The target is an EthD family reductase from Frankia. The site addressed by this 65-residue helical minibinder is a largely nonpolar surface where the target's helices meet its β-strands, bordered by loops and several charged side chains.

Target sequence: MIRWTVFYPKTEGATFDHDYYRDKHIPVFAAALGRSDVEVTRGIDGPHEASATVTFDSLDELKAALAKLDFKFLADDLPNYSTVPGQVQVSETAG

Starting binder: SEEDRRELERIFERVTRASRGASEEEIRRAAKREMKAVLESMGFDEVQVNDYVVLAVNFLFLLNQ

Folding the sequences together gives this model.
């Protein structure tokens, strides 16, 4: 199982619009992937304000999914919900 | 998109050829530097550039695994 997660850090002075992210940004992202199972989180404690995660059966499936995304459109939308850029973690099940 | 993929692949090829033997971090930094100039000319600010580059570089390294 492959996990692809975008994290948004908590940074002094930064803002994040969780309603826009959940209700506007993520639906466009999910539709581009043909998925309905994007997990969105709001940080309670720790270094991250928010995250979105998608899982894949393989790295090949992840690569195919990323090829569908319009990275310029995603970056264009960022100011509508975040003053900080995202950070990506790709992980696999370890146990 | 396919156009984004082709553009990014060309950048990656130039950077890796120029940085033979470089670490993954050095390659990421060089790719970001080249992409930044292009994206800023299109009107993106630094935060948007960083957000784009994070996705783009992740995709490129996955393609070349």

All structures and binding effects described here are computed predictions, not laboratory measurements. Each variant is built on and compared with the reference, the best design so far, which is initially the starting binder.

Binder Tyr52, on the third helix, rests against target Phe71 and Lys72. Would Y52I disrupt binding to the target?

Prediction: Yes, binding is severely disrupted. Isoleucine keeps Phe71 and reaches Ala75 but leaves Lys72, and the binder's N-terminal end loses polar contacts, including the salt bridge from its Asp4 to Lys72. A short, branched side chain probably cannot cover the surface that the flat ring does. Tyr52 stays.

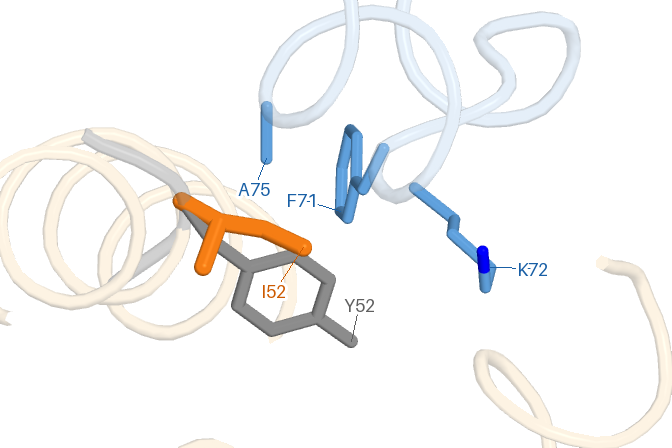
Y52I, with the old side chain in gray, the new one in orange, and target Phe71, Lys72 and Ala75 in blue. These views use one predicted model apiece and draw its polar contacts as dashes; the text follows the consensus of the predictions, so the two can differ.

Binder Asp51 touches target Leu78 and Pro85 and hydrogen-bonds to the backbone of Gly86. Before D51F goes on an order sheet, does it hurt binding?

Prediction: No, it actually helps. The hydrogen bond goes, but the ring lies against Leu78, Pro85 and Gly86 and extends to target Val6 and Leu74. The likely benefit is that a greasy pocket now holds a nonpolar group instead of a charge, which is costly to take out of water. This variant becomes the reference.

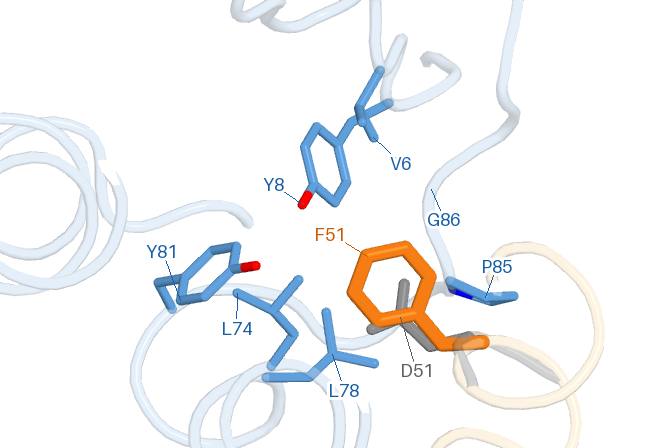
D51F among target Val6, Leu74, Leu78, Pro85 and Gly86.

Binder Val57, also on the third helix, has no lasting contact with the target. So if I introduce V57A, does binding go down?

Prediction: No, it goes up. Alanine does not engage the target either, although binder Gln48 now leans on target Ala75. The contacts hardly explain the gain; alanine's greater preference for helices may contribute. V57A joins D51F in the reference.

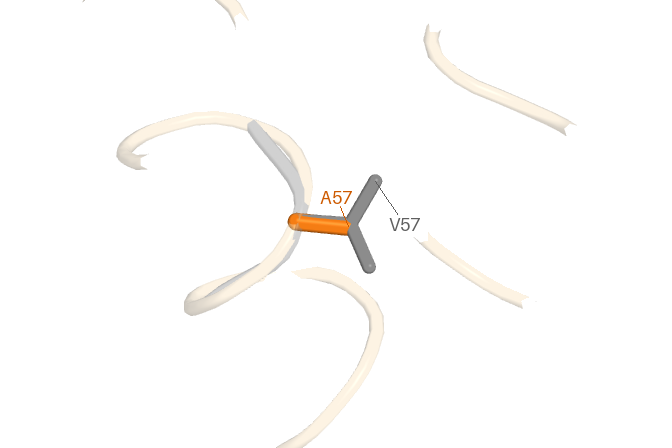
V57A, with no target residue near enough to be drawn.

Binder Leu62 sits against the target's own Leu62 and Lys63, with a backbone hydrogen bond to the latter. Suppose L62R were present. Would this become a poorer binder?

Prediction: Yes, a much poorer one. Arginine keeps both neighbors and adds target Leu66, but the hydrogen bond is lost. A positive charge among leucines and beside a lysine is probably unwelcome. The reference keeps its leucine.

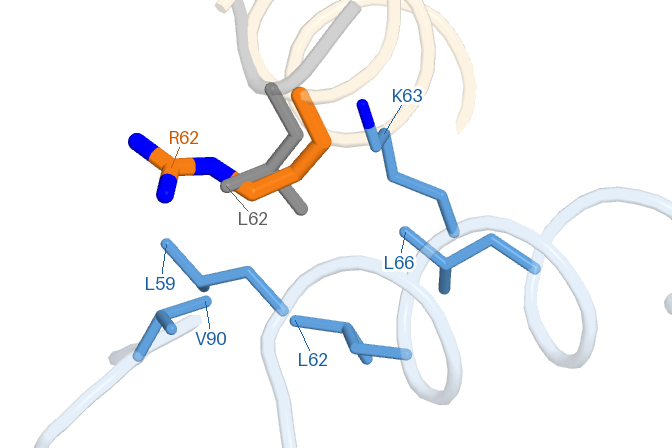
L62R beside target Leu59, Leu62, Lys63, Leu66 and Val90.

Binder Phe51 occupies the pocket by target Val6 and Leu78, while binder Leu55 meets target Trp4, Phe71 and Leu74. Would F51Y together with L55Y disrupt binding?

Prediction: Yes, binding is weakened. Tyr51 keeps the pocket contacts and hydrogen-bonds to target Tyr8, and Tyr55 adds Val6. Burying hydroxyls or crowding the site may cost more than these contacts return, but neither replacement can be blamed alone. Neither is kept.

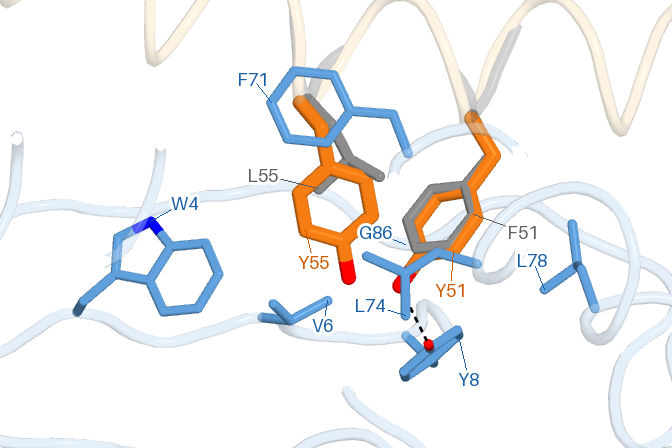
F51Y and L55Y with target Trp4, Val6, Tyr8, Phe71, Leu74 and Leu78.

Binder Val47 lies on the target loop at Val84 and Pro85, and binder Tyr52 now covers target Phe71, Lys72 and Ala75. Before I order V47W with Y52E, tell me: does the pair hurt binding?

Prediction: Yes, binding suffers badly. The binder cannot be placed reliably, so there are no new contacts to interpret. Losing the tyrosine ring is a plausible cause, given Y52I, though the bulky tryptophan may also matter. The reference stands.

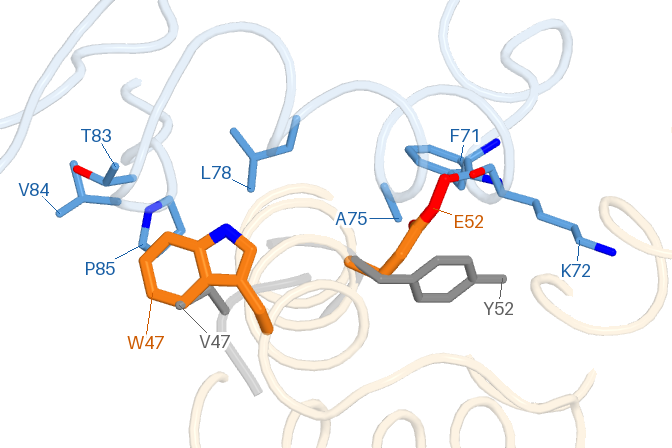
V47W and Y52E with target Phe71, Lys72, Ala75, Val84 and Pro85.

Binder Phe59 lies across target Lys63, Leu66, Ala67 and Phe71. If I introduce F59L, does binding go down?

Prediction: No, it holds about steady. Leucine gives up Lys63 and keeps the rest, which suggests that this patch does not require an aromatic ring. Without a clear gain, the reference retains Phe59.

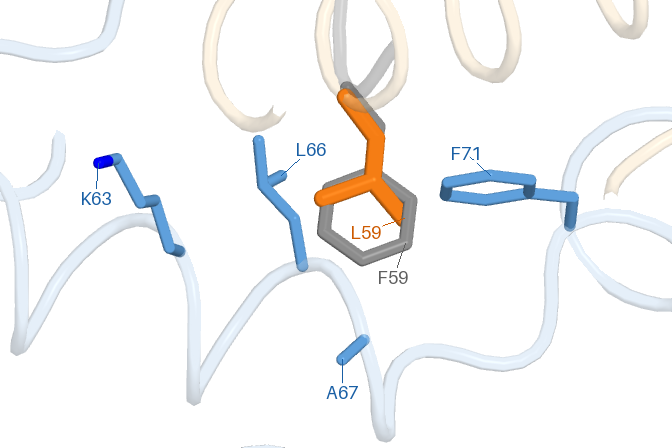
F59L against target Lys63, Leu66, Ala67 and Phe71.

Binder Leu63, near the C-terminus, only grazes target Lys63. Would L63E disrupt binding?

Prediction: No, binding looks undisturbed. Glutamate is just as marginal a neighbor of the lysine and forms no steady salt bridge. Opposite charges probably offer little when they meet so loosely at the rim. The replacement is not adopted.

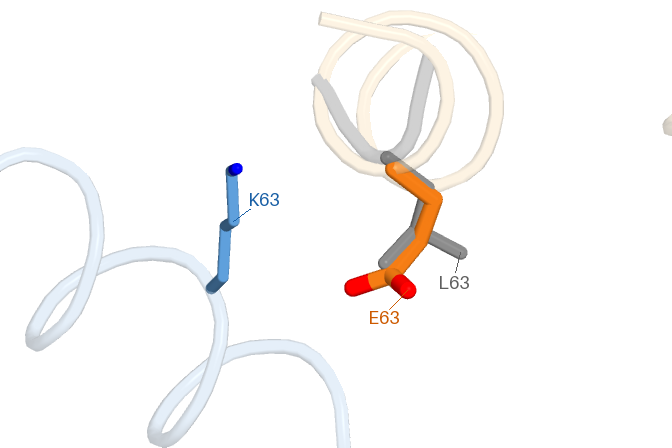
L63E near target Lys63.

Binder Gln48 hydrogen-bonds to the backbone of target Ala75 and nestles against that residue and Pro79. Before Q48T is ordered, does it hurt binding?

Prediction: Yes, binding suffers greatly. No dependable bound arrangement emerges. Threonine is probably too short to reach the backbone as glutamine's amide does, and its branching suits a helix less well. Gln48 remains.

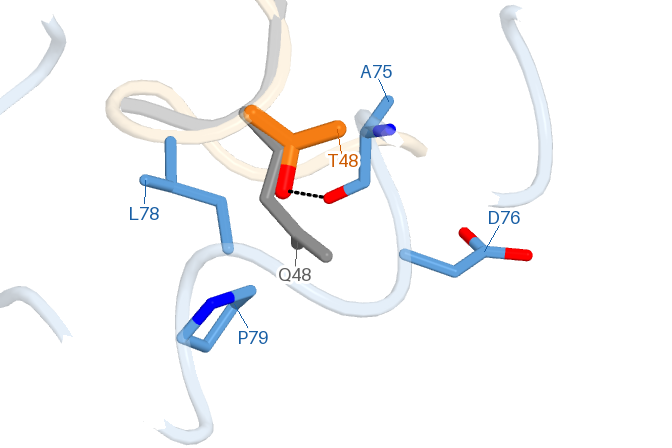
Q48T with target Ala75, Asp76, Leu78 and Pro79.

Binder Phe44, in the loop before the third helix, touches target Lys72, Ala75 and Asp76; binder Phe59 covers the patch around target Leu66. Suppose F44L and F59R were both present. Would the design bind more poorly?

Prediction: No, about as well as before. Leu44 lets go of Asp76, while Arg59 loses target Lys63 but keeps Leu66, Ala67 and Phe71. Arginine's hydrocarbon stem may stand in for the ring, though the two replacements could also offset each other. The reference is unchanged.

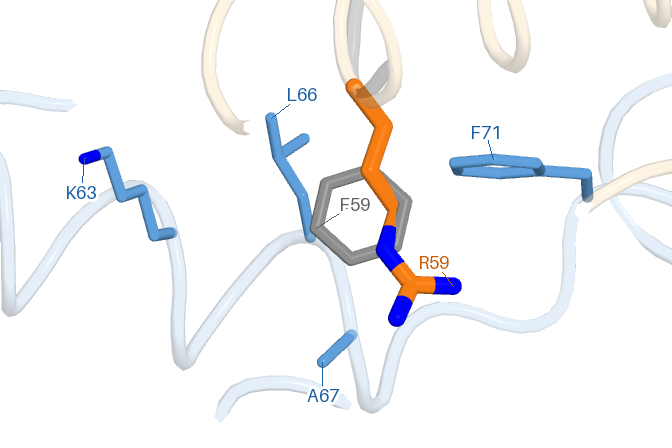
F59R beside target Lys63, Leu66, Ala67 and Phe71.

Binder Leu55 fits among target Trp4, Phe71 and Leu74. So if I introduce L55W, does binding go down?

Prediction: Yes, it drops. Tryptophan additionally reaches target Val6, Phe29, Leu66 and Leu69, while binder Phe51 trades Val6 for target Tyr8. The large ring seems to crowd its neighbor, so touching more of the target need not mean fitting better. Leu55 is retained.

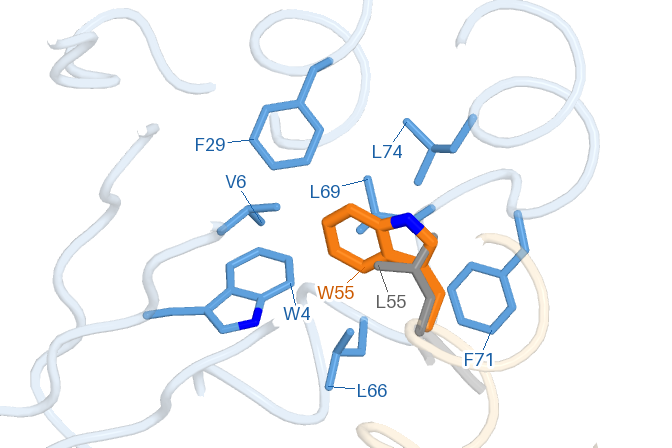
L55W among target Trp4, Val6, Phe29, Leu66, Leu69, Phe71 and Leu74.

Binder Phe44 still meets target Lys72, Ala75 and Asp76, whereas binder Leu60 makes no persistent target contact. Would F44L with L60A disrupt binding?

Prediction: No, the pair enhances binding. Leu44 keeps only Lys72, and Ala60 stays off the target. On the binder's first helix, Arg5 now forms a salt bridge with target Asp70 and leans on Lys72. The smaller side chains may let the binder settle differently, but neither is tested alone. Both enter the reference.

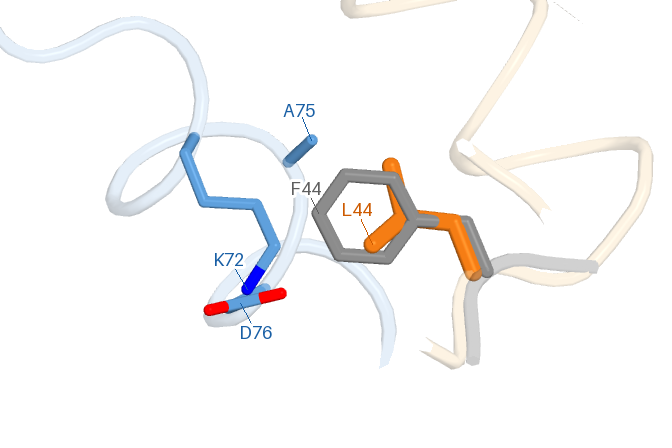
F44L next to target Lys72, Ala75 and Asp76.

In this new reference, binder Phe59 still spans target Lys63, Leu66, Ala67 and Phe71. Before I put F59L on the order sheet, does it hurt binding here?

Prediction: No, it is essentially neutral. Leucine again loses Lys63, which binder Leu63 now touches. The ring appears dispensable in both backgrounds, but the replacement brings no advantage and is not carried forward.

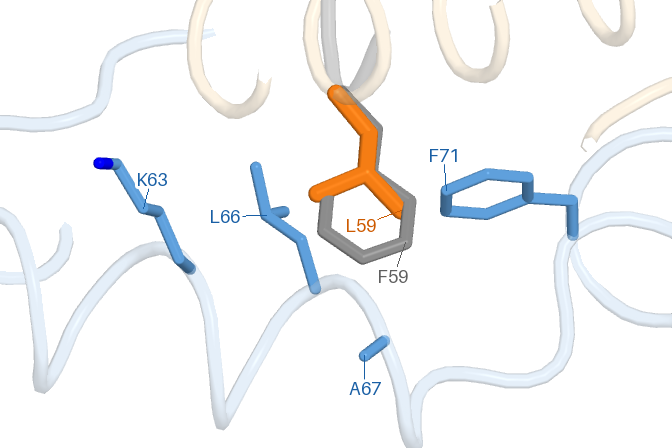
F59L with target Lys63, Leu66, Ala67 and Phe71.

Binder Leu55 contacts target Trp4, Phe71 and Leu74, and a helical turn away, binder Phe59 covers the Leu66 patch. If I introduce L55A and F59Y together, does binding go down?

Prediction: Yes, it drops sharply. Ala55 reaches only Phe71, Tyr59 loses target Lys63, and binder Tyr52 slips off target Ala75. Since position 59 tolerates other changes, a cavity at 55 is the likelier cause, although the pair cannot prove it. Both are set aside.

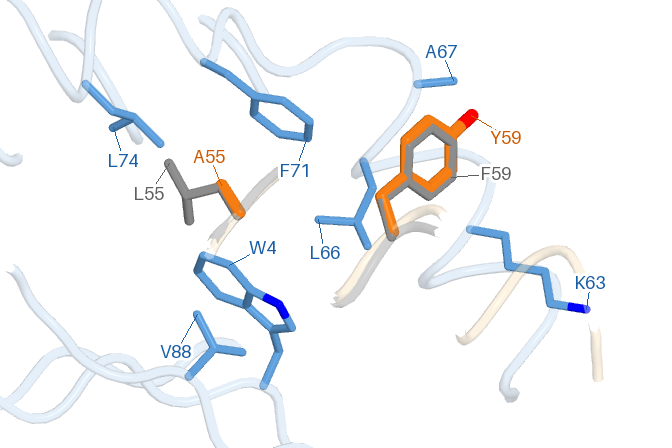
L55A and F59Y with target Trp4, Lys63, Leu66, Ala67, Phe71 and Leu74.

Binder Phe51 touches target Val6, Leu74, Leu78, Pro85 and Gly86. Suppose F51M were present. Would this be a poorer binder?

Prediction: No, about as good as before. Methionine loses Val6 and Leu74, and binder Tyr52 loses target Ala75, at little apparent cost. Nonpolar character may therefore matter more at 51 than the ring's full reach. The reference keeps Phe51.

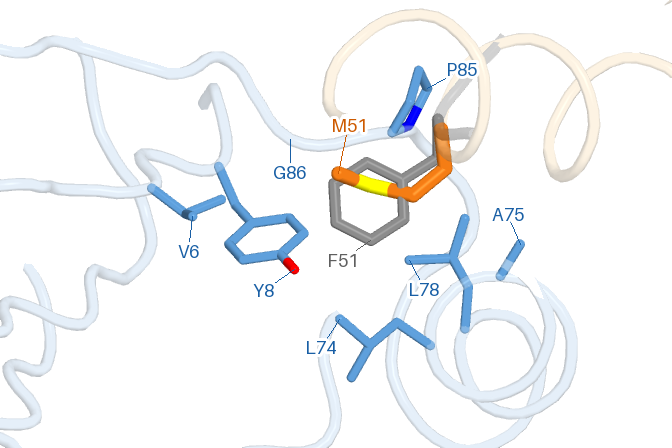
F51M among target Val6, Leu74, Leu78, Pro85 and Gly86.

Binder Arg5 pairs with target Asp70 and lies against Lys72. Would the charge reversal R5E disrupt binding?

Prediction: No, binding looks largely unaffected. Glutamate makes no stable target contact, so the salt bridge, probably exposed to water, seems to add little and is unlikely to explain the gain from F44L with L60A. Arg5 stays.

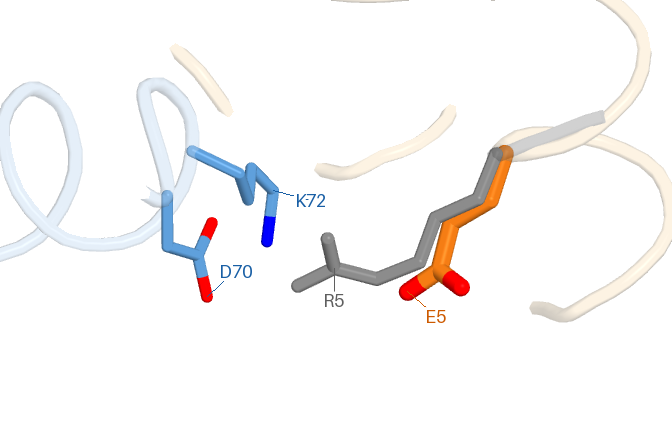
R5E near target Asp70 and Lys72.

Binder Leu62 now touches target Leu62, Lys63 and Val90. Before I order L62M, tell me: does it hurt binding?

Prediction: No, it makes little difference. Methionine shifts its packing from Lys63 to target Leu66 but preserves the backbone hydrogen bond, while binder Phe59 loses Lys63. Set beside L62R, this suggests that a long side chain is acceptable here if it is nonpolar. The reference does not change.

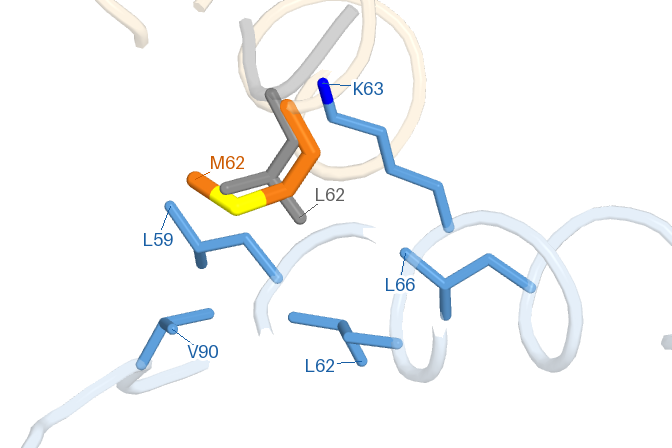
L62M beside target Leu59, Leu62, Lys63, Leu66 and Val90.

The best design overall carries F44L, D51F, V57A and L60A. It is predicted to bind far better than the start, and its interface is modelled with confidence.

Final binder: SEEDRRELERIFERVTRASRGASEEEIRRAAKREMKAVLESMGLDEVQVNFYVVLAANFAFLLNQ

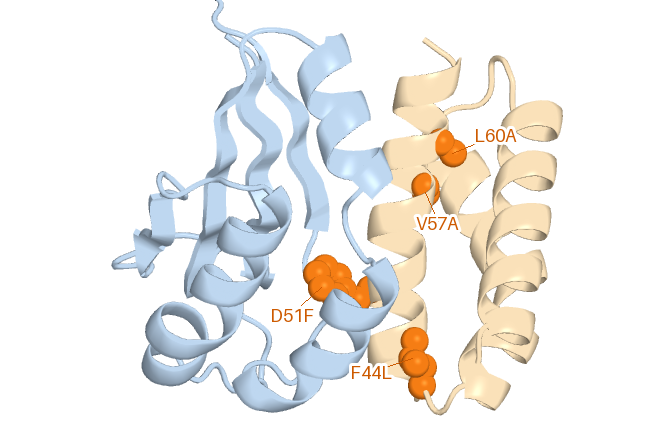
The final complex, with the target in pale blue, the binder in pale orange and the side chains that differ from the start as orange spheres.

The predictions favor a binder whose third helix lays closely fitting nonpolar side chains into the site. Position 51 does well with phenylalanine or methionine against target Leu78 and Pro85. Position 55 favors leucine among target Trp4, Phe71 and Leu74, and position 62 takes leucine or methionine near target Leu62 and Val90. Binder Tyr52, across target Phe71 and Lys72, and binder Gln48, bonded to the backbone of target Ala75, are best preserved.

Binder positions 5, 59 and 63 are more forgiving. Alanine is favored at 57, away from the interface, as is the combination of leucine at 44 and alanine at 60. The predictions argue against aspartate at 51 or arginine at 62, where charge meets nonpolar surface, and against shortening Gln48, removing the ring at 52, or putting anything much larger or smaller than leucine at 55.